Fitting a nanobody to a DUF6922 protein

How does a binder grip a surface that mixes charged, polar and aromatic side chains? Charges need partners to repay the cost of leaving water, while rings need something snug to lie against. This is the problem posed by a largely helical site on a DUF6922 domain-containing protein from Bacteroidota.

Target sequence: MFWDQRYDDIDWTNGYRSIIARVIERGNQEDWEEMLHFYGRPKVVNALKNEIKYLPDYAIEDVCSYFNLRKEQLLCYNRKQLRKGHWI

Starting nanobody: QVQLQESGGGLVQAGGSLRLSCAASGSISSIYAMGWYRQAPGKEREFVAAINFTGRTDYADSVKGRFTISRDNAKNTVYLQMNSLKPEDTAVYYCAVALDYTLGYAYWGQGTQVTVSS

Co-folded model of the target and the binder:
């Protein structure tokens, strides 16, 4: 029991962020609804804003449209701008 | 497993407007995107507009600023508002459904005729 919890913690270290990013990138409407049901909207939105480091451009647009966010609120977008040298 | 019903086509004078509708039924939870294509006689079928389940839209350059695609999620229906119509917009308009982000359109409507007279 005790060892099972520790292995479960290891298995979950970046699991939710990777799962959320995969669903955003490749999921249909049903997959997004299941993600939101499982994790809750606040956790998903926080991961998009502060934790998920990469999404393709089309997925950034999907996130912004679906959640009514601006691109500048997303970590992955801000990271892309820094790599292009557009930040001051 | 998705059925599409198009409506709203017809005859209109240049400069006029039409609104096309495409209602989806069946396995609609799996729909990623819905869109419109058109085919004029003797020409290849061409993309017009699409909207996905998140509300992201895309348009062909030839219709930007004149056509607007929208979706009523409660009815699983997409609309194409066509304003400032030109004779060059004359075609059969087909509704299509994609089931995933790769936009491989798996289901097509039977088409609705739009005719724009001078």
């Amino acid at each position: 029991m005790f060892w099972d919890q520790r292995y479960d913690d290891i298995d979950w270290t970046n699991g939710y962020r990777s799962i959320i990013a995969r669903v955003i990138e490749r999921g249909n409407q049903e997959d997004w609804e299941e993600m939101l049901h499982f994790y809750g909207r606040p956790k998903v939105v926080n991961a998009l804003k502060n934790e998920i480091k990469y999404l393709p451009d089309y997925a950034i647009e999907d996130v912004c449209s679906y959640f009514n966010l601006r691109k500048e609120q997303l970590l992955c977008y801000n990271r892309k701008q820094l790599r292009k040298g557009h930040w001051i | 497993q998705v059925q599409l019903q198009e409506s709203g086509g017809g005859l209109v004078q240049a400069g006029g407007s039409l609104r096309l509708s495409c209602a989806a039924s069946g396995s609609i939870s799996s729909i990623y995107a819905m869109g419109w294509y058109r085919q004029a006689p003797g020409k290849e079928r061409e993309f017009v507009a699409a909207i996905n389940f998140t509300g992201r839209t895309d348009y062909a350059d030839s219709v930007k600023g004149r056509f607007t695609i929208s979706r009523d999620n409660a009815k699983n229906t997409v609309y194409l508002q066509m304003n400032s119509l030109k004779p060059e917009d004359t075609a059969v308009y087909y509704c299509a459904v994609a089931l995933d982000y790769t936009l491989g359109y798996a289901y097509w409507g039977q088409g609705t005729q739009v005719t724009v007279s001078s």

All structures and binding outcomes here are computed, not measured. Numbering is sequential along each chain rather than by an antibody scheme. Each variant mutates the nanobody and is compared with the parent sequence, the best design up to that point.

We begin in CDR1 with S29N+Y32L. Binder S29 grazes target Q29 and E30, and binder Y32 grazes target G27, N28 and D62. With these mutations, engagement will likely be severely impaired. No reliable pose emerges, and such faint original contacts do little to explain why.

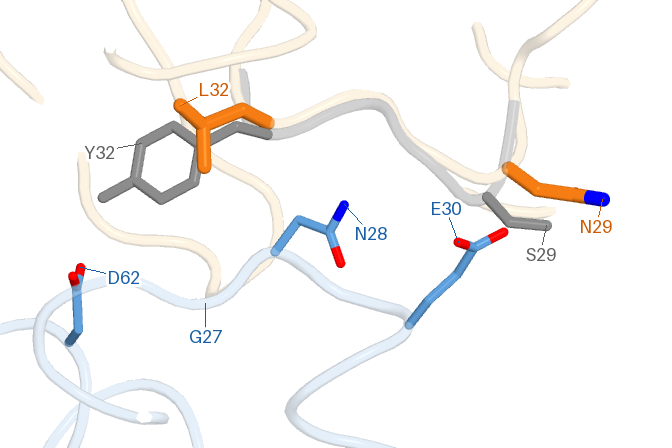
S29N+Y32L near target G27, N28, E30 and D62, with old side chains gray, new ones orange and target residues blue. Throughout, dashed lines are the polar contacts of just the one model drawn; only those that persist from model to model count as bonds in the text.

S30D+L99I changes a CDR1 serine and a CDR3 leucine that both brush target N28. Predicted binding suffers, and the placement is uncertain. The new aspartate may be unwelcome near target E30.

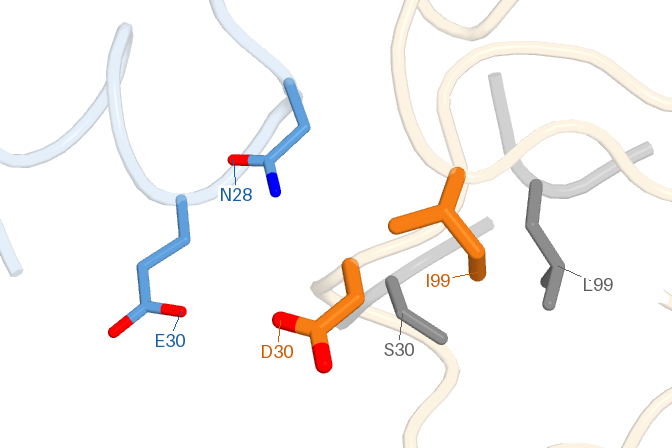
S30D+L99I near target N28 and E30.

S30N+F53S pairs the same serine with a CDR2 phenylalanine that rests against target N28, Q29 and W32. This variant is predicted to bind much worse. It has no dependable pose, plausibly because serine cannot cover the surface the ring did.

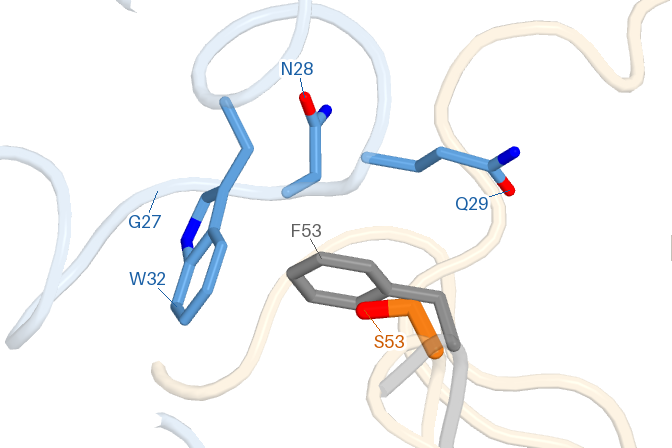
F53S laid onto the parent's pose, near target N28, Q29 and W32.

F53R+T54S alters that ring and its neighbor. Binder T54 nestles against target W32, D62 and Y66, hydrogen-bonds to D62, and has a backbone hydrogen bond to target S65. Expected binding drops sharply, leaving no convincing pose. Trading a ring for a charge and removing threonine's methyl group could both loosen the fit.

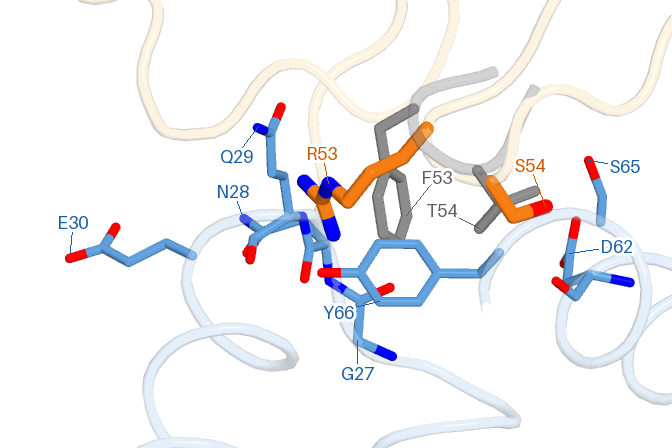
F53R+T54S laid onto the parent's pose, near target N28, Q29, D62 and Y66.

S30L+Y32L puts leucines at two CDR1 positions that lightly touch target N28. Per the model, recognition is probably greatly impaired. The complex is unresolved, though leucine may be a poor match for this polar edge.

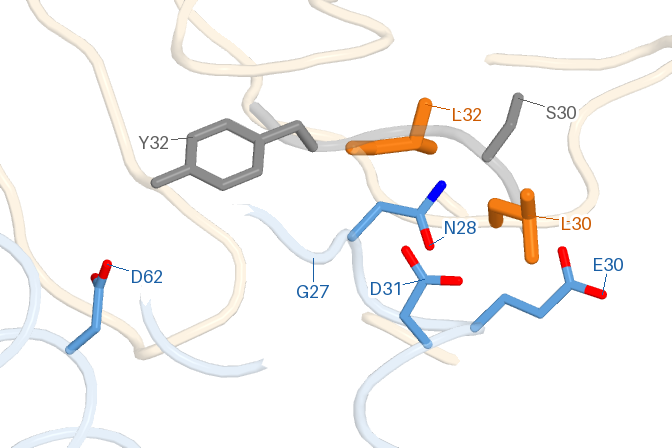
S30L+Y32L laid onto the parent's pose, near target N28, E30 and D31.

S29Y+R56H changes the peripheral S29 and a CDR2 arginine that lies along target Y58, E61 and D62, forming a salt bridge with D62. Engagement will likely be much weaker, and no trustworthy pose is found. Histidine is shorter and mostly neutral, so target D62 may be left without a positive partner.

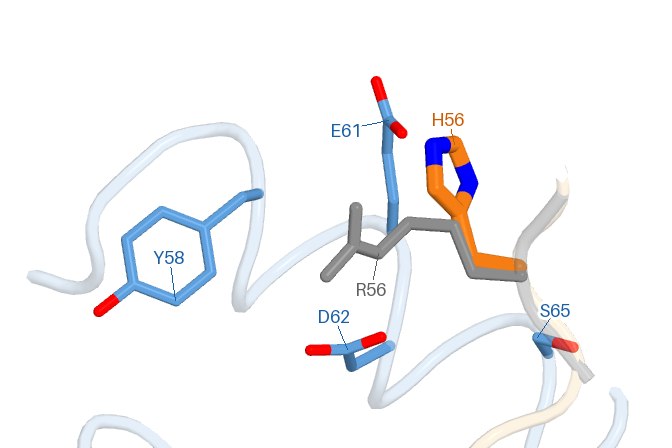
R56H laid onto the parent's pose, near target Y58, E61, D62 and S65.

S29T+R56Y revisits those positions, the serine skimming target Q29 and the arginine paired with target D62. Modelled binding suffers badly, with no settled placement. Tyrosine cannot supply the salt bridge, although position 29 may contribute too.

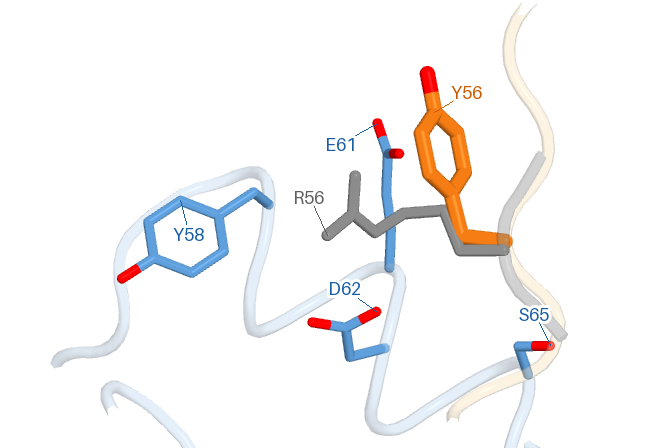
R56Y laid onto the parent's pose, near target Y58, E61, D62 and S65.

F53Q+T54Q replaces both CDR2 residues that lean on target W32. The prediction is far worse binding, without a credible pose. Flexible, polar glutamines probably mimic neither a flat ring nor a compact threonine.

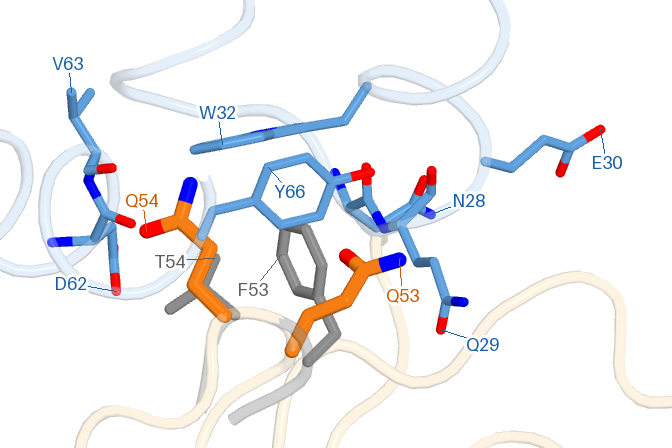
F53Q+T54Q laid onto the parent's pose, near target Q29, W32, D62 and Y66.

N52K+R56H changes two CDR2 partners of target D62: the asparagine hydrogen-bonds to it and the arginine forms the salt bridge. Predicted binding rises greatly, and this becomes the parent sequence. Binder K52 now lies against target D62 and takes over the salt bridge, while binder H56 rests on target E61. The backbone bond from binder T54 to target S65 disappears. Since R56H fared poorly alongside S29Y, a reasonable inference is that histidine works when position 52 supplies the charge, though neither mutation is tested alone.

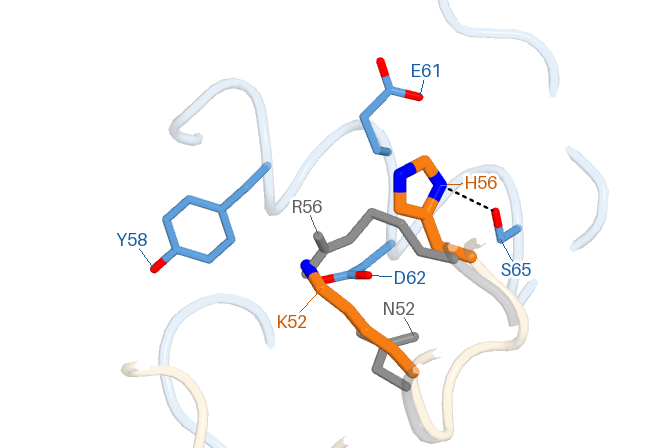
N52K+R56H near target Y58, E61, D62 and S65.

K52Q+H56R exchanges the lysine bridging to target D62 and the histidine resting on target E61. Per the model, recognition probably falls steeply. Binder Q52 only grazes target D62, yet R56 forms salt bridges with target E61 and D62, lies along Y58 and hydrogen-bonds to its backbone. Binder R56 and T54 also make backbone bonds to target S65. This richer network does not compensate, suggesting that where the charge sits matters more than the number of contacts.

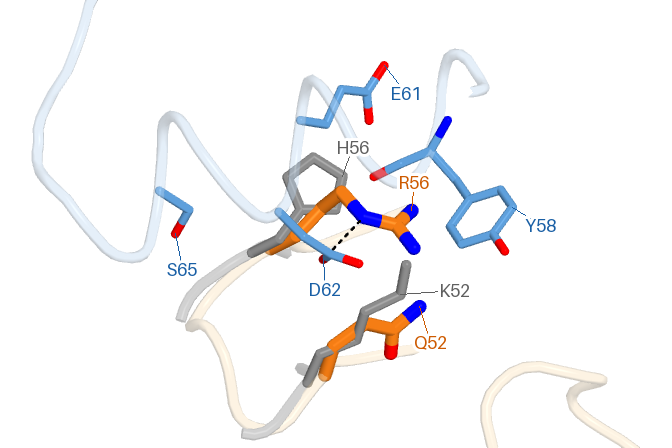
K52Q+H56R near target Y58, E61, D62 and S65.

K52Y+Y105T replaces the lysine paired with target D62 and a CDR3 tyrosine with no lasting target contact. Engagement will likely be heavily impaired, and the pose is uncertain. Losing the positive charge again is a plausible cause.

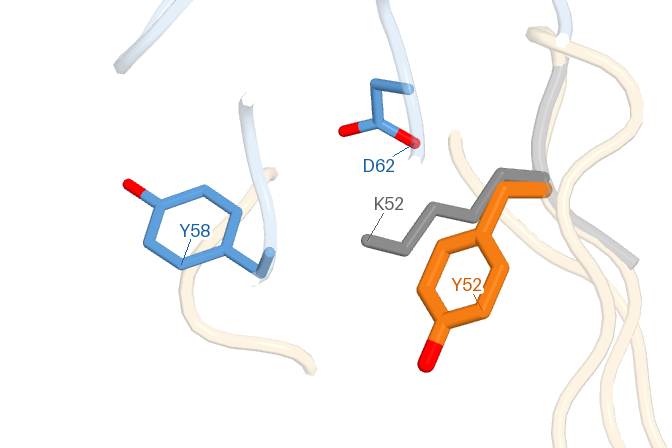
K52Y near target Y58 and D62.

T57I+A106P changes a CDR2 and a CDR3 residue, neither in steady contact with the target. Computed binding improves, and both mutations join the parent sequence. The new residues also stay off the target, and binder K52 loses its close packing on target D62 while keeping the salt bridge. Contacts do not explain the gain, though proline might stiffen CDR3.

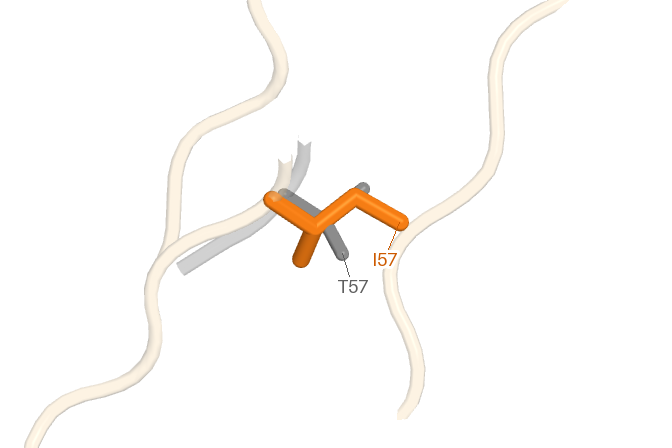
T57I, with no target residue close enough to draw.

M34V+G104S alters a CDR1 and a CDR3 residue that likewise lack steady target contacts. This variant is predicted to bind better, and both mutations are carried forward. Neither new side chain engages the target, but binder K52 settles against target D62 again. The effect may be indirect, through loop shape.

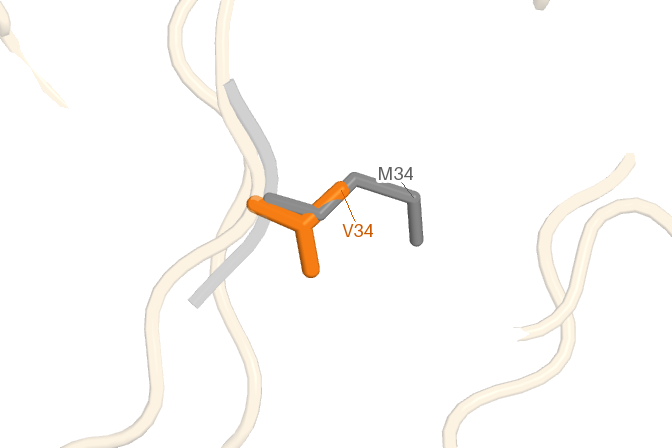
M34V, with no target residue close enough to draw.

F53N+H56N replaces the ring on target N28, Q29 and W32 and the histidine on target E61. Expected binding plunges, with no reliable pose. Small amides probably cannot replace the packing surface of these rings.

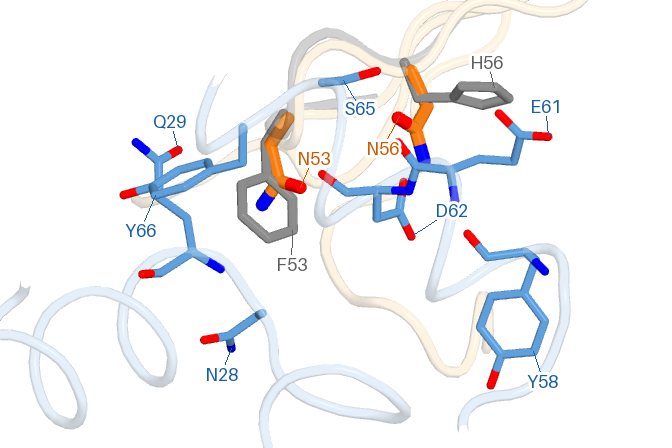
F53N+H56N laid onto the parent's pose, near target N28, Q29, E61 and D62.

T54P+Y101I changes a CDR3 tyrosine lying against target R26, along with binder T54, which still contacts target W32, D62 and Y66 and now bonds backbone to backbone with Y66. Per the model, recognition is probably severely impaired, and no clear pose remains. Proline lacks threonine's hydroxyl and backbone NH, while isoleucine offers arginine no aromatic face.

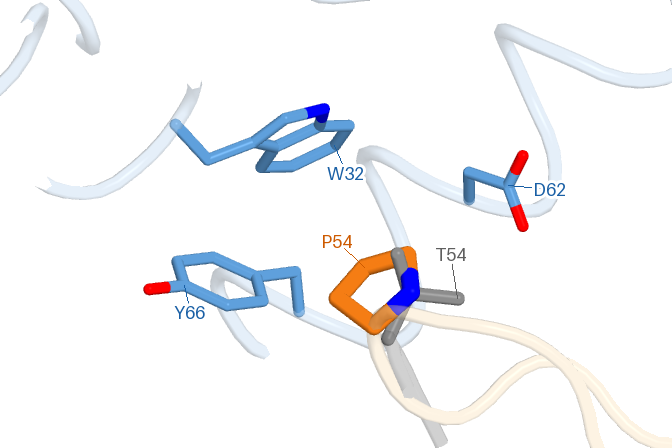
T54P laid onto the parent's pose, near target W32, D62 and Y66.

Y32T+Y101T shrinks two binder tyrosines, which now rest on target N28 and R26 respectively. Engagement will likely be far weaker. Each threonine keeps the same partner, so the size of the contact surface may be what counts.

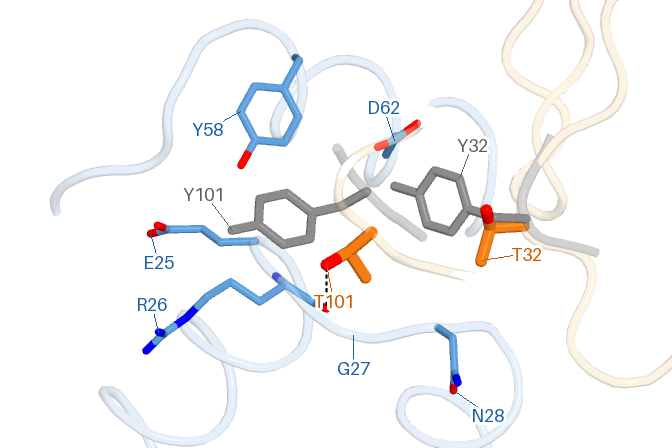
Y32T+Y101T near target E25, R26, G27 and N28.

The best design carries M34V+N52K+R56H+T57I+G104S+A106P. It is predicted to bind far better than the starting nanobody, with a confidently modelled interface.

Final nanobody: QVQLQESGGGLVQAGGSLRLSCAASGSISSIYAVGWYRQAPGKEREFVAAIKFTGHIDYADSVKGRFTISRDNAKNTVYLQMNSLKPEDTAVYYCAVALDYTLSYPYWGQGTQVTVSS

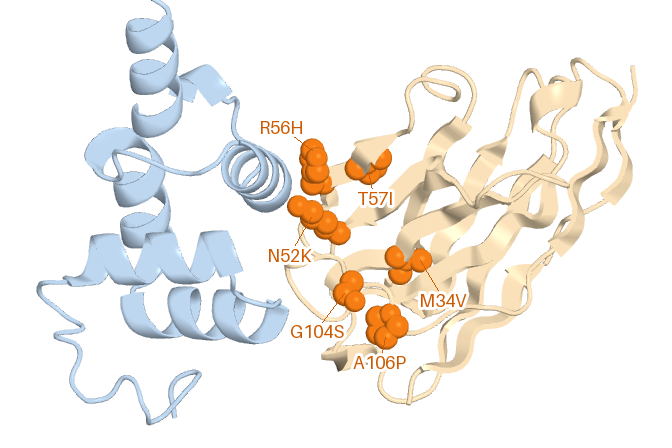
The final complex, with the target pale blue, the binder pale orange and mutated side chains as orange spheres.

The predictions favor an interface centered on CDR2: lysine at binder position 52 for target D62, an aromatic ring at 53 against target N28, Q29 and W32, and threonine at 54 to fit among target W32, D62 and Y66 and hydrogen-bond there. With that lysine present, histidine at 56 suits target E61. On the flanks, they favor tyrosines at binder positions 32 and 101 against target N28 and R26. Changes away from the interface can also help.

The predictions argue against leaving target D62 without a positive partner, shrinking the contacting rings, or replacing binder T54. Variants altering binder S29 or S30 also fare worse. Because every variant pairs two mutations, these preferences remain inferences about individual positions.